# Substitutions in a minibinder against nitrogen regulatory protein P-II

The starting design is a 63-residue minibinder that lays its second strand along a strand of nitrogen regulatory protein P-II from Nitrosomonadales, with its first helix across the adjoining sheet. All complexes here are computed models, and the binding outcomes drawn from them are predictions rather than measurements.

Target sequence: MIGVKRIELVVESIEKEEVIQQLESINIKSYTIYHHVGGRGERGLRDGSAFGEKFENITFVIACAENQLKSVIETLRPILKRYGGMCLVSDAKWLLH

Starting design: MIEFELESEDGKHTLFVAYNPRRKSEDEMLEQLDAILEMFAARGIDFDHREARRRLRRALRAA

Predicted complex (target, then binder):
């Protein structure tokens, strides 16, 4: 039985549309987008107002089979390098979608 | 140009970090790093924040 991996690609929200285009170009069409409100209680008191900060982040959550992980990561790596940010890879026991 | 990887304290998560120092200042990189690590910490995913900062600064200097 092949496990499922959870991939969270975190970039600045201003990169959203370009990252979507890159994901579609590599046929990653099933993902969930989460918008992070900067400074509104998950980041402590660093900035109580998220508006006007360049640190507003967005997360693309992608799930894949474990045997696809390497291929997906290599496809995402140029995106991460181009736009900057972070990619978290975790084991998961939940189904895609 | 800047890239490195961290493992969570429990070893179950790998975090890949990449930045282009021509697009972001060191302060902007550190701010985003701190914010994202705090986001993961709120979910119970812990990274060593001091080590993360050291890796970022080391990568900036080595380029």
């Amino acid at each position: 039985m092949i496990g499922v991996k959870r991939i969270e690609l975190v970039v600045e929200s201003i990169e959203k549309e370009e990252v979507i285009q890159q994901l579609e170009s590599i046929n990653i069409k099933s993902y969930t987008i989460y918008h992070h409100v900067g400074g509104r209680g998950e980041r402590g008191l660093r900035d109580g107002s998220a508006f006007g900060e360049k640190f507003e982040n967005i997360t693309f959550v992608i799930a894949c089979a474990e045997n696809q992980l390497k291929s997906v990561i290599e496809t995402l790596r140029p995106i991460l390098k181009r736009y900057g940010g972070m990619c978290l890879v975790s084991d998961a026991k939940w189904l895609l979608h | 140009m800047i890239e490195f990887e961290l493992e969570s304290e429990d070893g179950k998560h790998t975090l890949f970090v990449a930045y282009n120092p021509r697009r972001k200042s060191e302060d902007e990189m550190l701010e985003q790093l701190d914010a994202i690590l705090e986001m993961f910490a709120a979910r119970g995913i812990d990274f060593d924040h001091r080590e993360a900062r050291r890796r970022l600064r080391r990568a900036l200097r080595a380029a």

Binder T14, F16 and A18 form backbone hydrogen bonds with target V89, C87 and G85. On one side of this pairing, binder F16 and A18 meet the target helix bearing L80. On the other, binder L15, I36, F40 and their neighbours cover a hydrophobic patch of target V10, M86 and L88.

## Polar contacts of the first helix

Variant Q32M/R43S alters binder Q32, which hydrogen-bonds to target N57, and binder R43, which forms a salt bridge with target E8 close to the like-charged R6. The model says the pair weakens the interface, so the starting design remains the current lead. M32 rests against target V11, E12 and N57, while S43 finds no lasting partner. The added packing probably fails to repay the lost polar interactions.

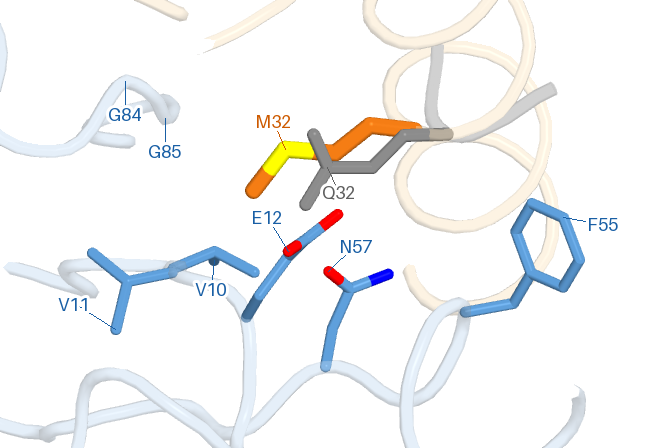
Q32M near target V11, E12 and N57, with the old side chain gray, the new one orange and target residues blue. Only one of the repeated predictions is pictured each time, with dashes for its possible hydrogen bonds; a bond that most other predictions lack is treated as absent in the text.

## The pairing strand and the sheet beside it

In F16I/A18F, both original residues touch target L80, and A18 also meets target K81. The predicted classification is affinity-enhancing, and this variant becomes the current lead. The binder shifts but keeps the backbone bonds at both positions. I16 now meets target I73, and F18 spreads over target L80, K81, G84 and G85. The ring plausibly covers surface that the glycines leave open, although the two substitutions are not tested apart.

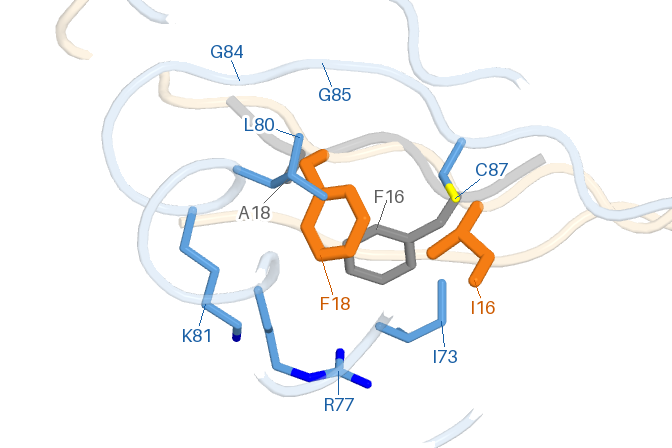
F16I and A18F with target I73, L80, K81, G84 and G85.

F18V/F40L replaces that ring along with binder F40, which lies on target L88. With this pair, the binder is predicted to bind less avidly, and the current lead stands. L40 still reaches target L88, while V18 keeps target L80 and K81 but no longer covers the glycines. Valine's shorter reach is a likely cause.

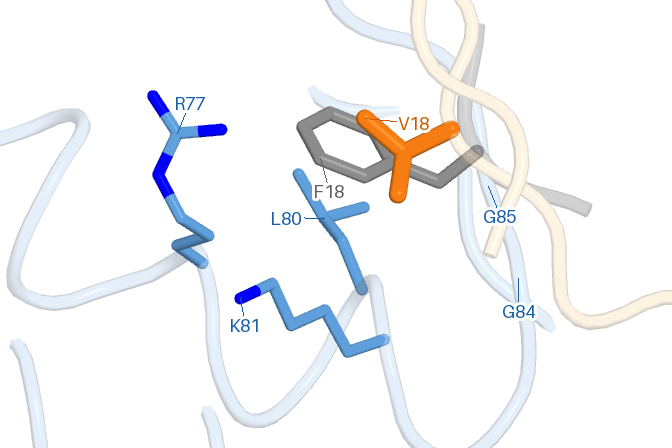
F18V with target L80, K81, G84 and G85.

I36R/L60I changes binder I36, nestled against target V10, F51 and M86, and binder L60, which has no steady target contact from the second helix. The model says the interface strengthens, and both substitutions are carried forward. R36 retains target V10 and M86 and adds a hydrogen bond to target N57; I60 stays off the interface. Arginine may suit this spot by combining a greasy stem with a polar tip, but its share of the gain is not isolated.

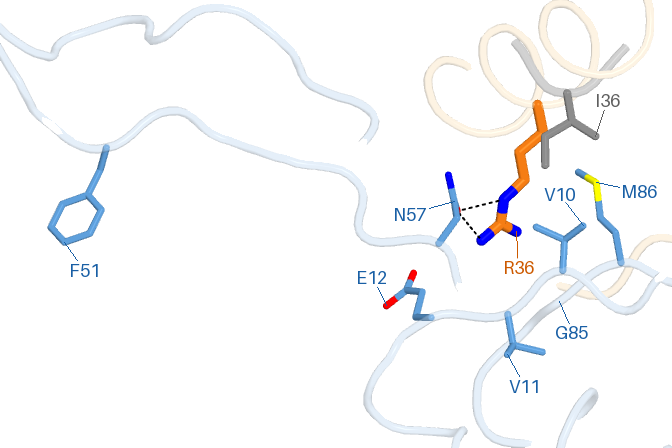
I36R with target V10, F51, N57 and M86.

Y19F/F47I involves binder Y19, now on target M86, and binder F47, a loop residue on target L88. The variant is computed to be about affinity-neutral and is not kept. F19 holds the same contact, whereas I47 only grazes target L88. Neither the hydroxyl nor the loop ring seems essential, unless opposing effects cancel.

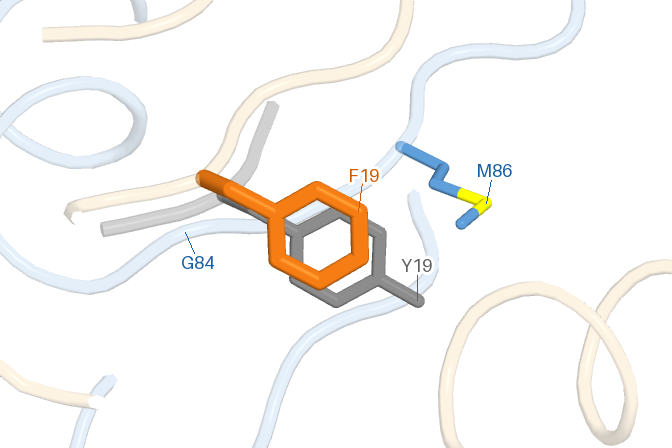
Y19F with target G84 and M86.

L15V/E31D shortens binder L15, which touches target M86 and L88, and binder E31, which has no stable partner in the current lead. The binder is expected to bind much as before, and the lead is unchanged. V15 reaches both target residues and D31 stays free, suggesting that a smaller hydrophobic side chain suffices at position 15.

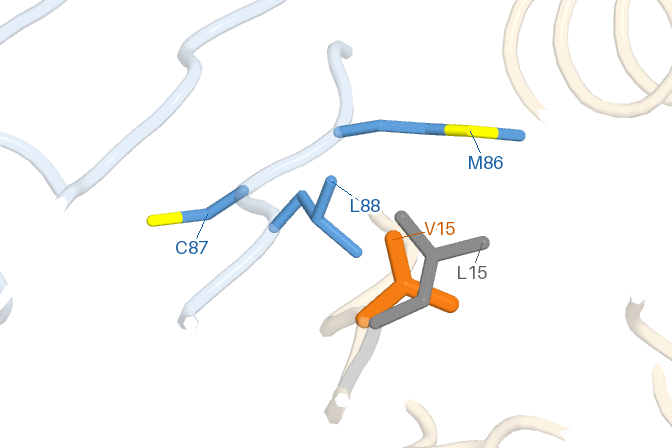
L15V with target M86, C87 and L88.

## Beside the target helix

T14S/F18K changes binder T14, backbone-paired with target V89, and binder F18, which in the current lead contacts target R77, L80, K81, G84 and G85. The model says the interface weakens greatly, and the variant is dropped. S14 preserves the pairing. K18 keeps its backbone bond and target L80 but brings positive charge near target R77, and binder E3 loses its salt bridge to target K81. Repulsion probably compounds the loss of the ring.

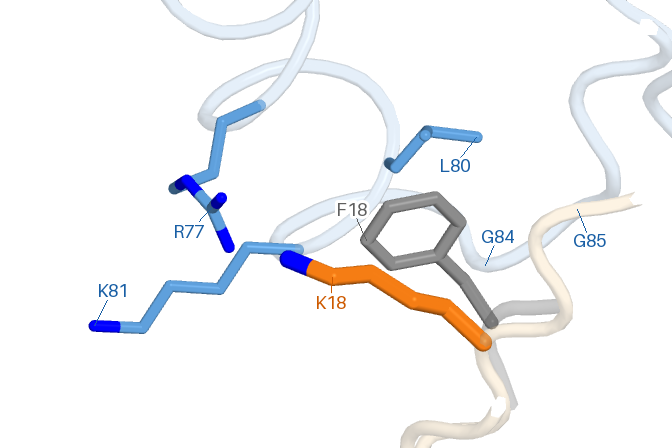
F18K with target R77, L80 and K81.

F18A/E28Q takes the same ring off the target helix and neutralizes binder E28, which has no regular target contact. It is classed as affinity-reducing in the prediction and set aside. A18 keeps the backbone bond but packs only against target L80, and Q28 remains unengaged. Lost coverage at position 18 is the simplest reading.

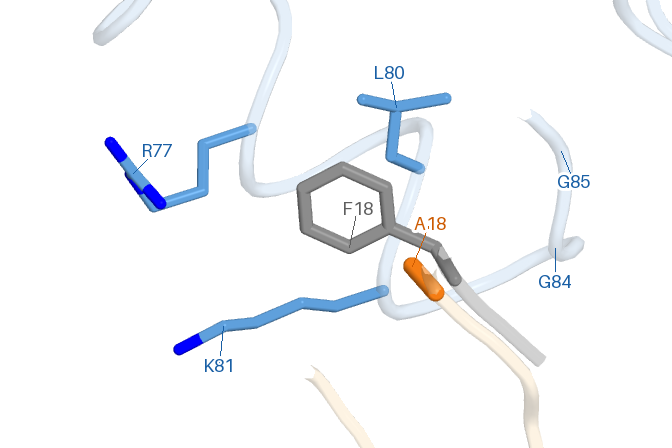
F18A with target R77, L80, K81 and G85.

F18A/E31D pairs removal of the helix-facing ring with a shorter acid at the unengaged binder E31. By the prediction, the binder may well bind less avidly, so the current lead stays. A18 again rests on target L80 alone, and D31 has no steady partner. New contacts from binder V17 and L33 to target M86 apparently do not compensate.

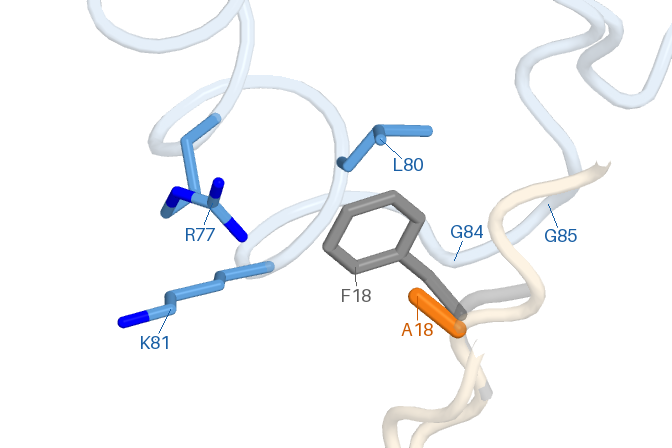
F18A beside target L80, K81, G84 and G85.

F18E/R43H puts an acid in place of the ring on the target helix and replaces binder R43, the partner of target E8. The modelled interface is far weaker, and neither substitution is kept. E18 forms a salt bridge with target R77 and touches L80 and K81, but leaves the target glycines uncovered; H43 disengages. Complementary charge seems a poor substitute for the ring, though losing the bridge to target E8 may contribute.

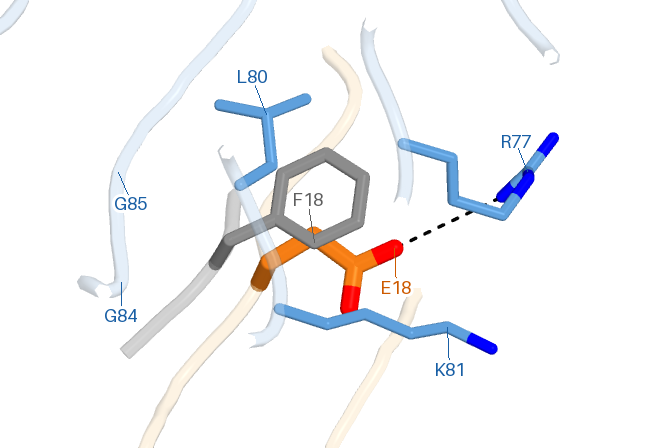
F18E with target R77, L80 and K81.

H13Y/F18A enlarges binder H13, which leans on target L88, while removing the ring from the target helix and glycines. The computed classification is affinity-reducing, leaving the current lead in place. Y13 touches target L88 and S90, but A18 packs against just target L80. An aromatic at this end of the strand does not appear to replace one at position 18.

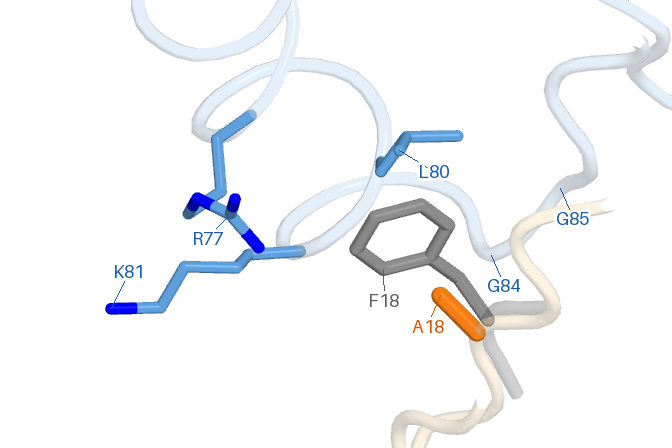
F18A near target R77, L80, K81 and G84.

## The polar rim and neighbouring packing

N20Q/R36T changes binder N20, which touches target R82 and hydrogen-bonds to its backbone, and binder R36, in contact with target V10, M86 and N57. Predicted binding is about as before, and the variant is not adopted. Q20 bonds to the backbone of target K81 instead, and T36 keeps only target M86. The contacts do not explain this tolerance, which cautions against treating arginine as essential here.

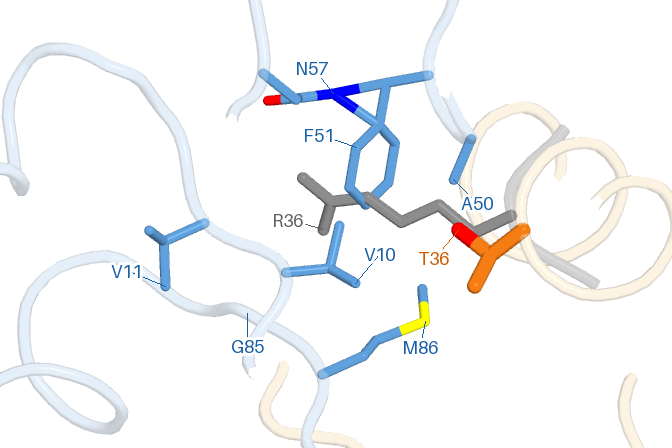
R36T with target V10, N57 and M86.

E3R/R36K reverses the charge of binder E3, salt-bridged to target R77 and K81, and swaps the arginine on target V10, M86 and N57 for lysine. The model says the interface weakens, so the current lead holds. R3 sits near the like-charged target R77, and K36 keeps the packing without the hydrogen bond. Since T36 also lacks that bond at no evident cost, charge reversal is the likelier cause.

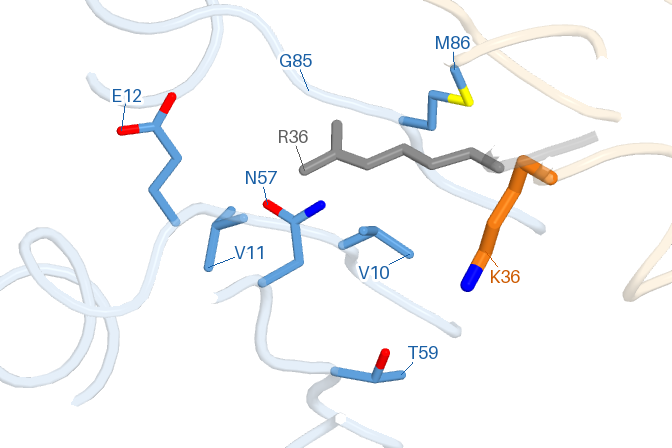
R36K with target V10, N57 and M86.

F18A/E31S trims the ring spanning the target helix and glycines and removes the charge of the unpartnered binder E31. The variant is predicted to be affinity-reducing and is discarded. A18 retains only target L80 and its backbone bond, and S31 makes no lasting contact. The same decline with different companion substitutions points strongly to F18A.

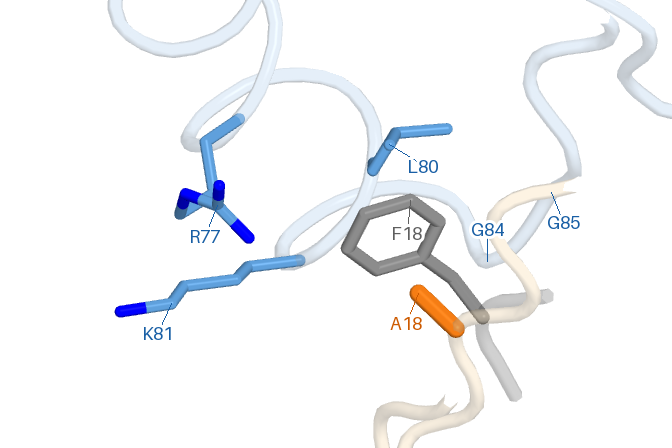
F18A with target R77, L80, K81, G84 and G85.

## Around target M86 and L88

Y19F/F40L changes binder Y19, on target M86, and binder F40, on target L88. With this pair, the binder is expected to bind more avidly, and the variant becomes the current lead. F19 and L40 keep the same partners, while binder H13, L15 and I16 lose some packing, so the contacts do not explain the gain. A subtler improvement in fit is possible, and neither substitution can be credited alone.

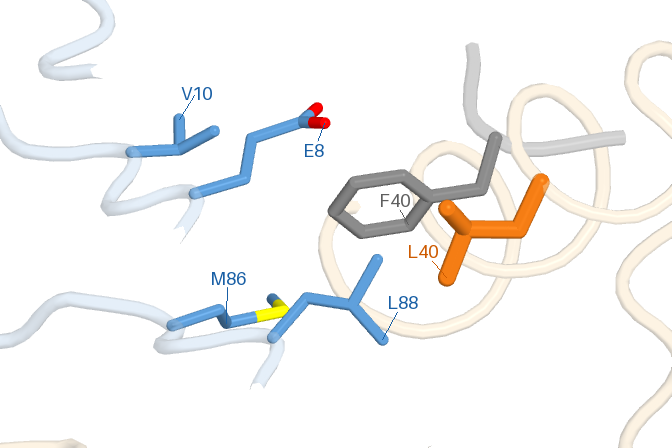
F40L with target V10, M86 and L88.

H13F/R61A replaces binder H13, now hydrogen-bonded to target S90, and binder R61, which has no steady contact from the second helix. The model says the interface is about as strong as before, and the current lead is retained. F13 lies against target L88 and S90, and A61 stays unengaged. Packing may roughly offset the lost hydrogen bond.

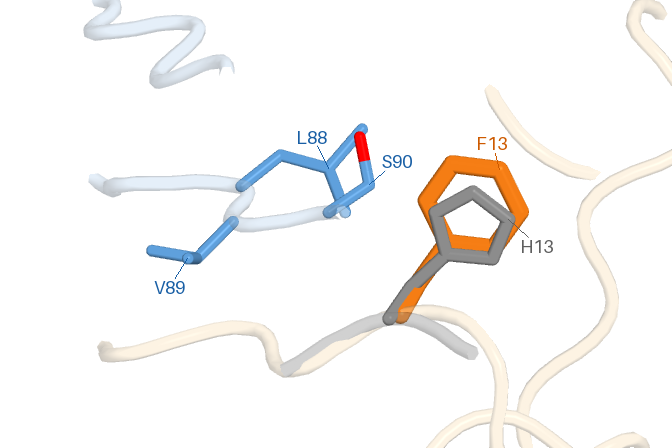
H13F with target L88, V89 and S90.

## The whole interface

The best design carries F16I/A18F/Y19F/I36R/F40L/L60I. It is predicted to bind far better than the starting design, and its interface is modelled with confidence.

Final design: MIEFELESEDGKHTLIVFFNPRRKSEDEMLEQLDARLEMLAARGIDFDHREARRRLRRAIRAA

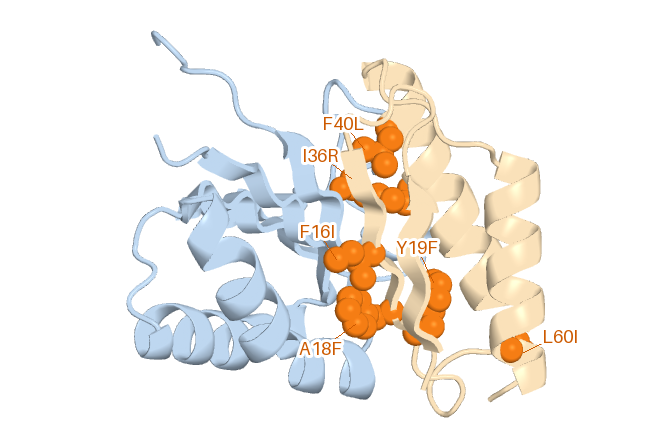
The final complex, with the target pale blue, the binder pale orange and side chains that differ from the start as orange spheres.

The predictions favor a binder strand that pairs through positions 14, 16 and 18 with target V89, C87 and G85. The clearest side-chain preference is phenylalanine at binder position 18, covering target R77, L80, K81, G84 and G85. Variants with alanine or valine there fare worse, and those with lysine or glutamate far worse.

Around that anchor, the models favor hydrophobic side chains that need not be large: binder I16 on target I73, binder F19 on target M86, and binder positions 15 and 40 on target L88. Arginine suits binder position 36, though threonine appears tolerable, and position 13 accepts histidine or phenylalanine. At the rim, the favored charges are an acid at binder position 3, facing target R77 and K81, and arginine at position 43, facing target E8, although neither is tested alone. The predictions argue against shrinking the anchor, giving up those salt bridges or placing positive charge beside target R77.